The binder covers a patch of catechol 2,3-dioxygenase where strands bearing tyrosine, threonine and histidine meet loops rich in proline and charged residues.

Target sequence: MSAISHITLGTNDIERAGKFYDEVLGLLGFDRLPKPPGKPPAYEKDGMPTIYIYPPEDGRPATWGNGTHIAFIADTRETVKAFHASALRLGGSCAGEPGPRPHYGENYYAAYIRDPDGNKLQAVCYSVTDQAHEPEE

Starting design, an 86-residue minibinder: SLVEEAERQLIGIQDDPSAAEKARELVRRMGVSPERLRAFERALDRQLRIAEQGASDLEFDVAYHAAYRELRRVRRAYERNQRRAQ

Predicted starting complex, target first:
Amino acid sequence: MSAISHITLGTNDIERAGKFYDEVLGLLGFDRLPKPPGKPPAYEKDGMPTIYIYPPEDGRPATWGNGTHIAFIADTRETVKAFHASALRLGGSCAGEPGPRPHYGENYYAAYIRDPDGNKLQAVCYSVTDQAHEPEE
Amino acid sequence: SLVEEAERQLIGIQDDPSAAEKARELVRRMGVSPERLRAFERALDRQLRIAEQGASDLEFDVAYHAAYRELRRVRRAYERNQRRAQ
Repeated sequence: MSAISHITLGTNDIERAGKFYDEVLGLLGFDRLPKPPGKPPAYEKDGMPTIYIYPPEDGRPATWGNGTHIAFIADTRETVKAFHASALRLGGSCAGEPGPRPHYGENYYAAYIRDPDGNKLQAVCYSVTDQAHEPEE
Repeated sequence: SLVEEAERQLIGIQDDPSAAEKARELVRRMGVSPERLRAFERALDRQLRIAEQGASDLEFDVAYHAAYRELRRVRRAYERNQRRAQ
């Protein structure tokens, strides 16, 4: 059980955010929480804080905090690459190309993106296993 | 199926509080352990109280997610029992 109950990210467009996060968080093993139409999206994964994507409660435009981001563990380097590619296709932007970051660790492989509202996200894989190679039979 | 109907009732509680009673009845009919049933009922009762208090949309979502997560655990137990043909 995580010590963090949930995380909220701000959005200016819940429909656009849903399209973006359905695929981007889906690649990381999150499932979208079923809700009535028109409700802000939410995503769950066993053992993880729930991620809510919400318009700000005060009705002002959503902003992101300079210097903040969330890093998600990805099972494979292929997932890190897919995370980055899908985010760019779905209206996000690059904040760091997929690749090794040896100053953070021997096998550290990461990509960074911003969602369409400017929230910064990262996928990181700590494994040496390359998804392009089949595991042993 | 009982599970699919219970899921629909949980989704509907924000707009129709009587859906909570329907969801409770459906889950009781699944015959899961008393511990599993009680965990579900506690989360369901919290969701209903949050709905009745006029809480924020986020508070509704947090309570709904807790109840939905318990229903998924009930679903897993129920489907396991069905596969054992008991």

The binder's fourth helix lies across the target's strand residues T50, Y52 and Y54, and reaches its loops at L33 to P36 and at E44 and D46. The first helix touches target P36. All structures and binding outcomes here come from computation, and none was measured experimentally.

## Candidate 1: two phenylalanines

What happens when the fourth helix receives Y64->F and H65->F?

The pair is predicted to be harmful. In the parent sequence, meaning the best design so far, Y64 hydrogen bonds to the backbone of target P34, and H65 to target T50. Phenylalanine can make neither bond, which may explain the loss, but the candidate cannot be placed reliably on the target and neither replacement is tested alone.

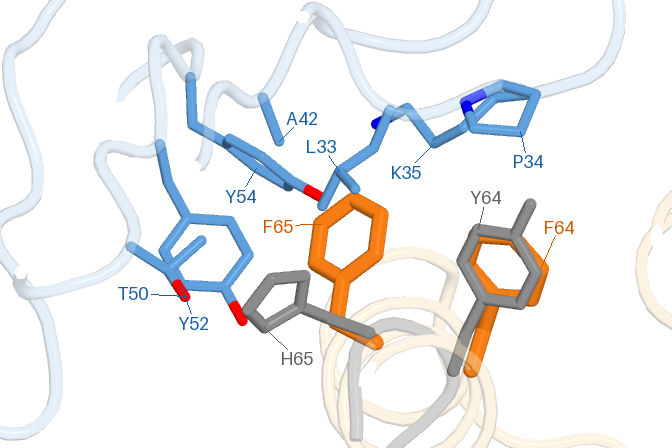
Y64->F and H65->F near target L33, P34 and T50, with old side chains gray, new ones orange and target residues blue. These views use one predicted model apiece and draw its polar contacts as dashes; only those that persist from model to model count as bonds in the text.

## Candidate 2: a longer acid at 57

Does D57->E, at the start of the fourth helix, change anything?

It is predicted to be harmless, with no gain, so it is not kept. Binder D57 rests against target Y54 and forms a backbone hydrogen bond with it. Glutamate retains the packing but trades that bond for a salt bridge to target K39, apparently an even exchange here.

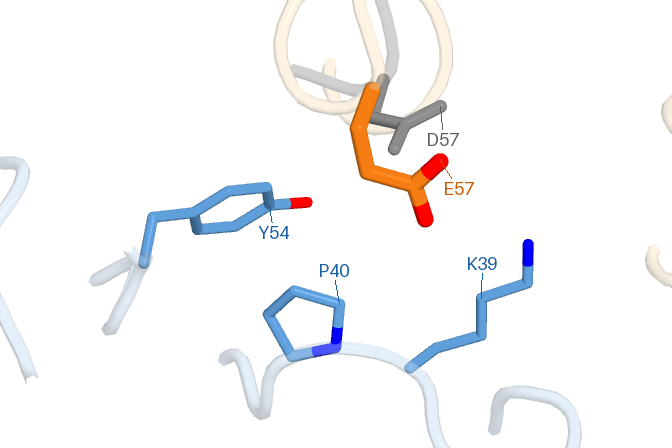
D57->E beside target K39, P40 and Y54.

## Candidate 3: threonine and lysine

How does the design fare with H65->T and R72->K?

It is predicted to bind far better, and becomes the parent sequence. The smaller T65 still touches target L33 and T50, leaves E44, and hydrogen bonds to Y52 instead of T50. Binder K72 keeps the salt bridge to target E44 and adds D46. Binder R69 also engages target E44, M48 and T50, perhaps using room the histidine vacates. The credit cannot be divided between the replacements.

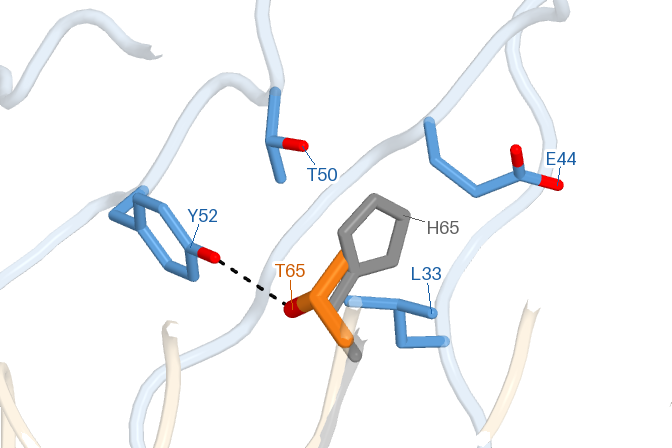
H65->T among target L33, E44, T50 and Y52.

## Candidate 4: histidine at 69

What does R69->H do, one helical turn beyond binder T65?

Predicted binding stays about the same, and the parent sequence stands. Arginine pairs with target E44 and hydrogen bonds to T50 and the M48 backbone. Histidine only touches and hydrogen bonds to E44, while binder Y64 and Y68 gain packing. Arginine's wider network therefore seems dispensable.

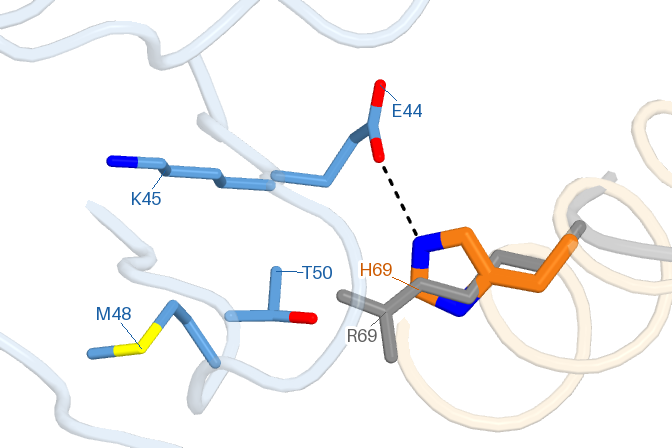
R69->H near target E44, M48 and T50.

## Candidate 5: position 57 in a new setting

With binder T65 and K72 in place, what is the effect of D57->E?

It is now predicted to be helpful, and is carried forward. Glutamate again swaps the backbone bond to target Y54 for a salt bridge with K39, and lies against Y54. Binder E7 also meets target P34. These local contacts resemble those of candidate 2, so they do not explain the different outcome; the benefit seems to depend on the surrounding sequence.

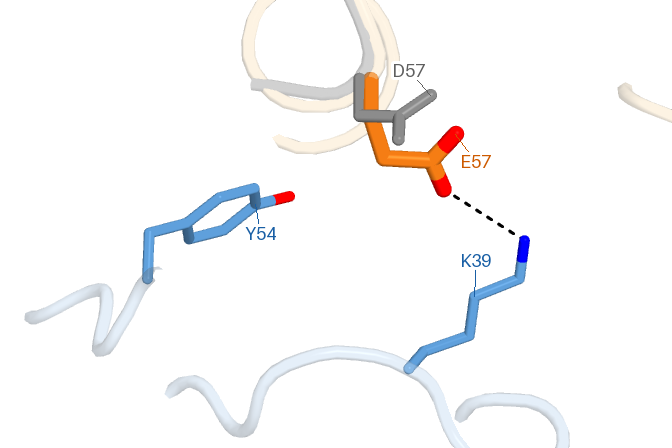
D57->E with target K39 and Y54.

## Candidate 6: methionine and arginine

What follows from making E57->M and L58->R together?

This candidate is predicted to bind worse and is set aside. Methionine touches target P40 and Y54 but cannot pair with K39. Arginine forms a salt bridge with the target's own E57 and bonds to its P55 backbone, but gives up leucine's contact with target Y52. The new polar contacts may not repay those losses, though either replacement could be responsible.

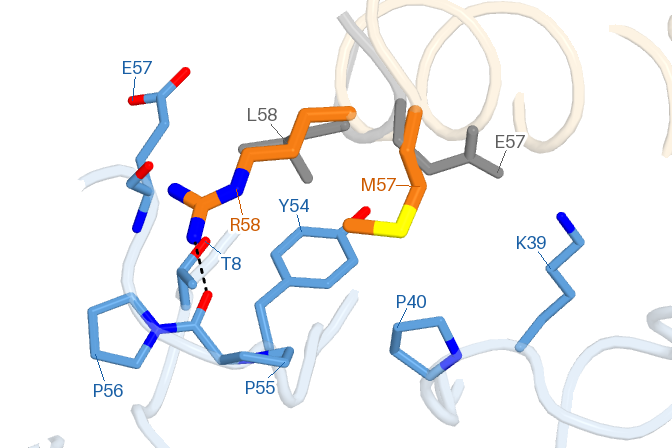
E57->M and L58->R near target K39, P40, Y54, P55 and E57.

## Candidate 7: glutamate and glutamine

How do D61->E and R69->Q affect the design?

Together they are predicted to be very harmful. Binder E61 keeps the salt bridge to target K35 but loses aspartate's hydrogen bond to Y54. Binder Q69 hydrogen bonds to target E44, in place of arginine's salt bridge and backbone bonds. Since position 69 tolerates histidine, suspicion falls on the longer acid at 61, although this pair does not isolate it.

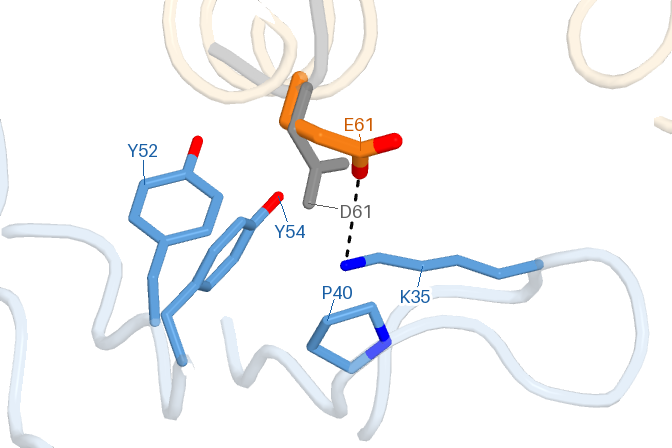
D61->E among target K35, Y52 and Y54.

## Candidate 8: positions 47 and 76

What comes of Q47->L in the third helix with R76->E in the fourth?

The pair is predicted to be harmless, and the parent sequence is unchanged. Neither residue at binder position 47 has a lasting contact with the target. Reversing the charge at 76 removes a salt bridge to target D46, which suggests that this outlying bridge matters little, though new contacts from the first helix could offset it.

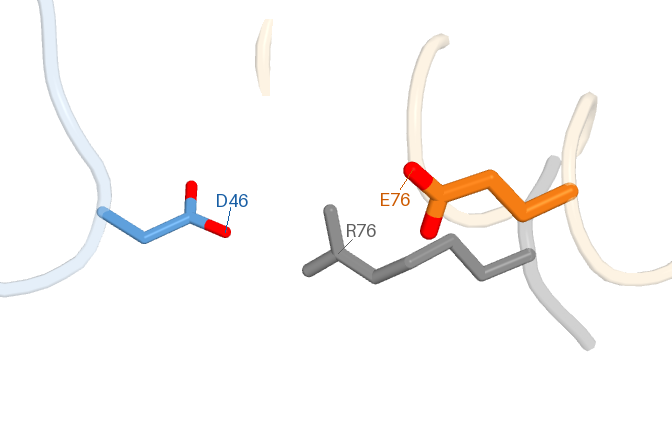
R76->E beside target D46.

## Candidate 9: tyrosine at 61

What is the effect of D61->Y alone?

The design is predicted to bind far worse. Tyrosine still touches target K35 and keeps a backbone hydrogen bond with Y52, but the salt bridge to K35 and the hydrogen bond to Y54 disappear. A large neutral ring seems a poor substitute for a compact acid between the target's lysine and tyrosines.

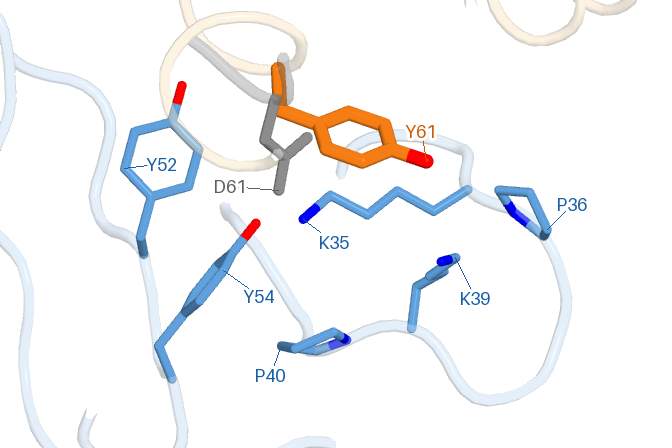
D61->Y near target K35, P36, Y52 and Y54.

## Candidate 10: proline at 61

How does D61->P compare with the parent sequence?

Proline is predicted to be very harmful, and the model finds no dependable binding arrangement. Proline has no carboxylate to offer target K35 or Y54, and it lacks the backbone NH used in helical hydrogen bonding. Either lost contacts or a distorted fourth helix could account for the result.

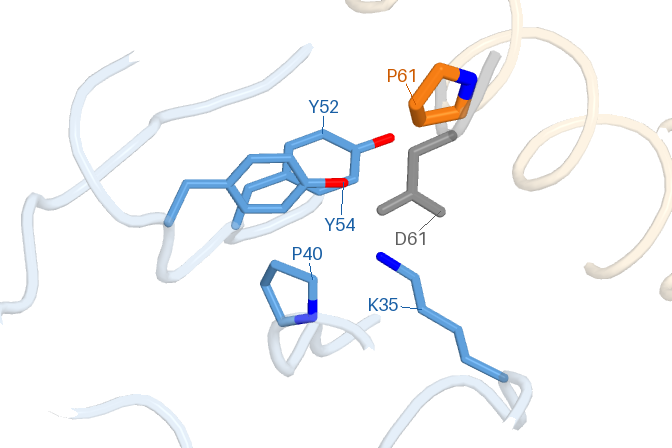
D61->P with target K35, Y52 and Y54.

## Candidate 11: tryptophan at 14

What does Q14->W do in the first helix?

This replacement is predicted to be helpful and joins the parent sequence. Glutamine only grazes target K39, whereas tryptophan lies against K35, P36 and K39. Its broad ring plausibly suits the proline and the hydrocarbon stems of the lysines. Binder I11 also gains contact with target K35, and the improvement comes even though binder E57 loses its bridge to target K39.

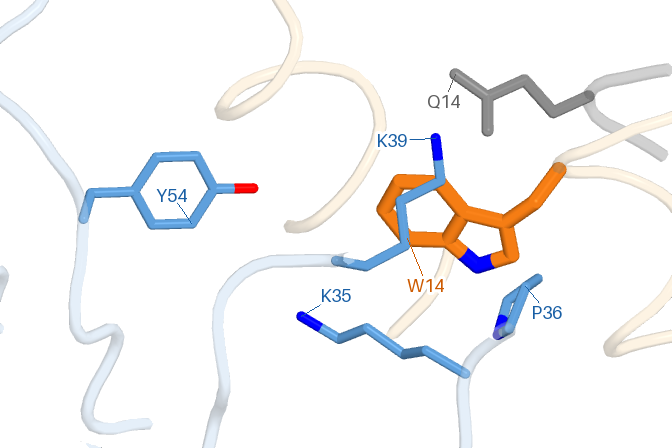
Q14->W beside target K35, P36 and K39.

## Candidate 12: tryptophan at 61

What happens when the same side chain enters through D61->W?

Here the design is predicted to bind far worse. Binder W61 reaches target K35, P36 and K39 but forfeits the salt bridge to K35 and the hydrogen bond to Y54. Meanwhile binder W14 loses target K35 and P36, so the tryptophans may also be competing for the same loop.

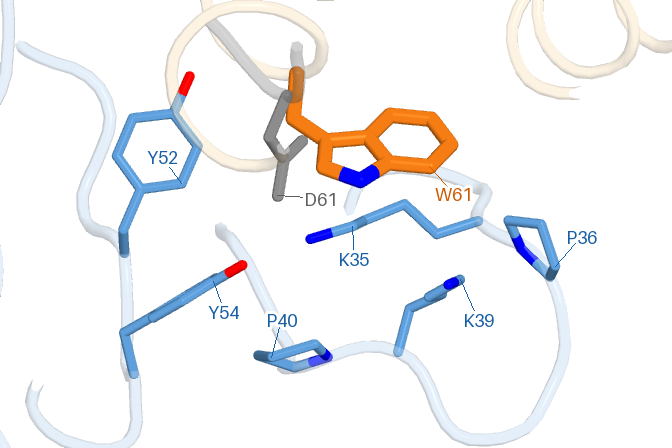
D61->W among target K35, P36, K39 and Y54.

## Candidate 13: a charge reversal at 22

Does K22->E in the second helix alter predicted binding?

It is predicted to be harmless but brings no benefit, and is not adopted. Neither lysine nor glutamate makes sustained contact with the target, so the charge here probably has little bearing on the interface.

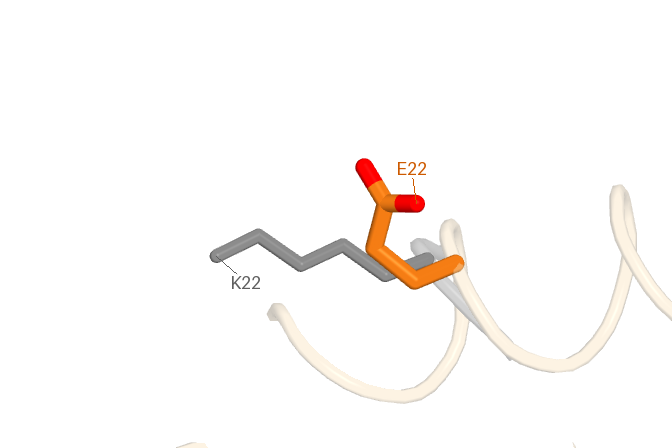
K22->E, with no target residue close enough to be drawn.

## Candidate 14: methionine at 69

How does the binder respond to R69->M?

The change is predicted to be neutral, and arginine stays. Methionine simply rests against target E44, without the salt bridge or the hydrogen bonds to target M48 and T50. As with histidine, the result suggests that these polar contacts add little net benefit.

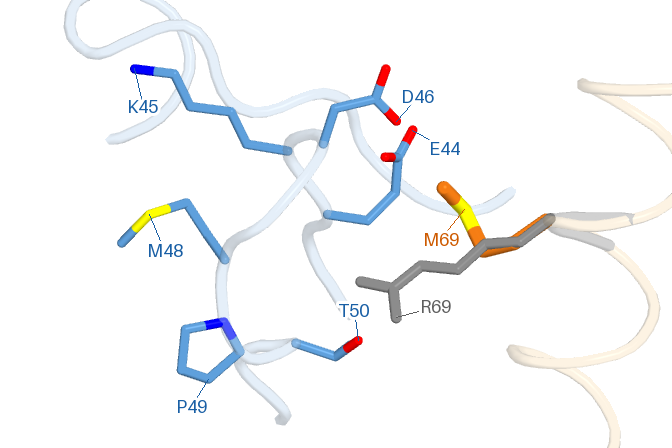
R69->M near target E44, M48 and T50.

## Candidate 15: tryptophan and serine

What if D61->W is combined with R69->S?

The combination is predicted to be very harmful, and its placement is too uncertain for contacts to be read. Tryptophan removes the acid that engages target K35 and Y54, and serine removes the charge facing target E44. D61->W alone causes a large predicted loss, so it is probably sufficient; serine's share is unknown.

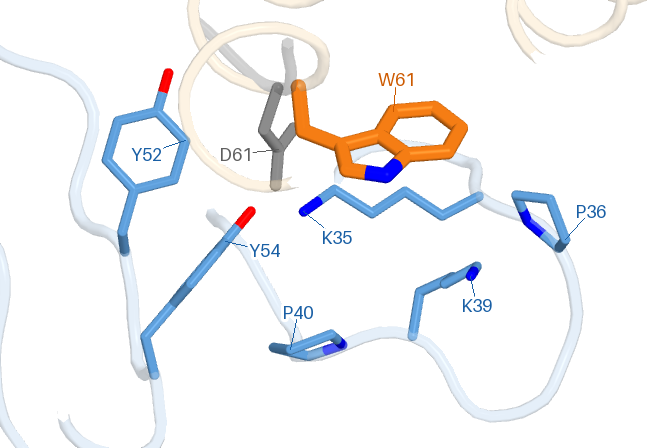
D61->W with target K35, P36, Y52 and Y54.

## Candidate 16: aspartate and histidine

Where do E57->D and R76->H leave the design?

It is predicted to bind about as well as the parent sequence, which is retained. Aspartate exchanges packing against target P40 and Y54 for a backbone hydrogen bond with Y54, and histidine loses the bridge to target D46. This fits a dispensable bridge at 76 and a preference at 57 that depends on context.

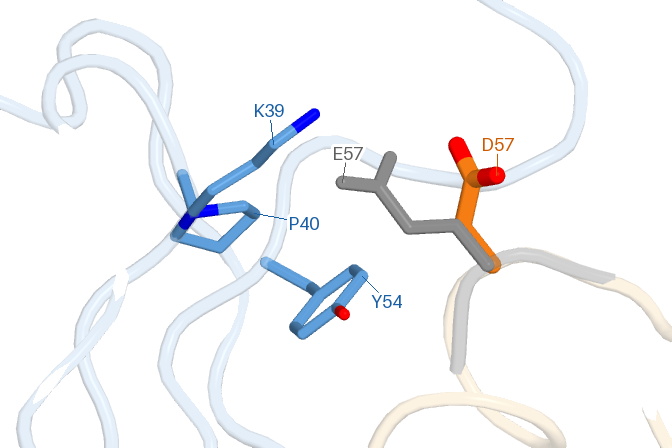
E57->D beside target K39, P40 and Y54.

## Candidate 17: valine at 15

What does D15->V do next to binder W14?

Valine is predicted to be harmless, without earning a place. Like aspartate, it only skims target P36, so its nonpolar surface probably finds little to cover. Binder E57 regains its bridge to target K39 with no evident benefit.

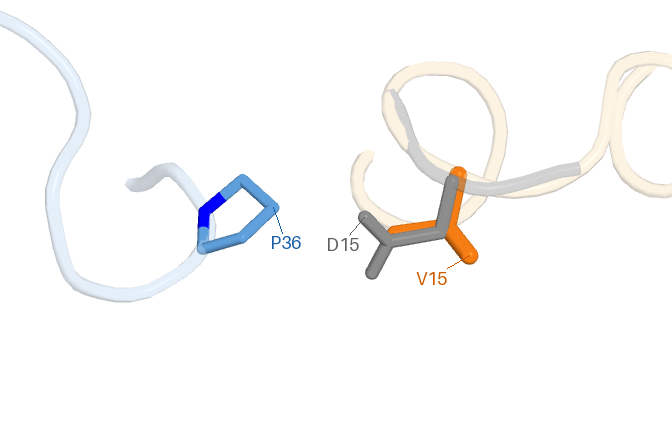
D15->V near target P36.

## Candidate 18: positions 47 and 56

What results from Q47->L together with S56->T, in the loop before the fourth helix?

Predicted binding is essentially unchanged, and neither is kept. Binder position 47 remains off the interface, and threonine, like serine, merely brushes target E57. The bridge from binder E57 to target K39 reappears, again without a gain.

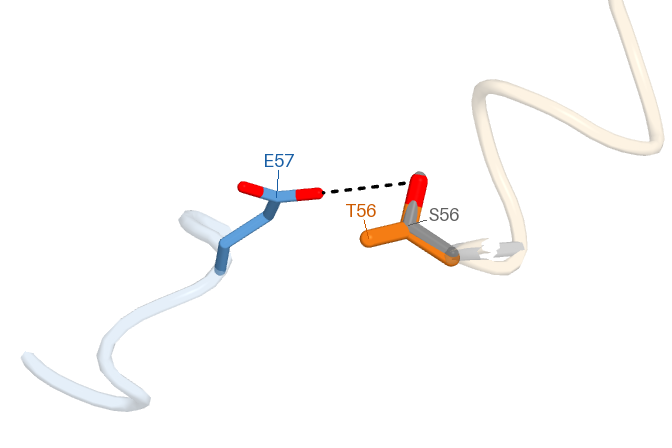
S56->T beside target E57.

## What the predictions favor

The best design is candidate 11, which carries Q14->W, D57->E, H65->T and R72->K. It is predicted to bind far better than the start, with a confidently modelled interface.

Final sequence: SLVEEAERQLIGIWDDPSAAEKARELVRRMGVSPERLRAFERALDRQLRIAEQGASELEFDVAYTAAYRELKRVRRAYERNQRRAQ

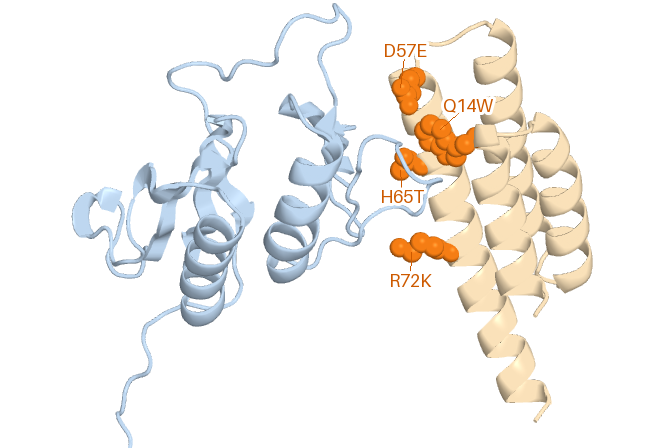
The whole final complex, with the target pale blue, the binder pale orange and side chains that differ from the start as orange spheres.

Above all, the predictions favor aspartate at binder position 61, where a short acid engages both target K35 and Y54. They also favor tryptophan at 14 against the target's K35, P36 and K39, and threonine at 65 together with lysine at 72, the pair that gives the largest gain. Binder I11, L58, V62 and Y68 supply surrounding packing, although their individual contributions are untested.

Either acid serves at binder position 57, with glutamate ahead in only one setting. Position 69 accepts arginine, histidine or methionine, and the replacements tried at 15, 22, 47, 56 and 76 make little difference. The predictions argue against aromatic residues or proline at 61, and probably against glutamate there too. They also disfavor phenylalanine at both 64 and 65, and methionine at 57 combined with arginine at 58.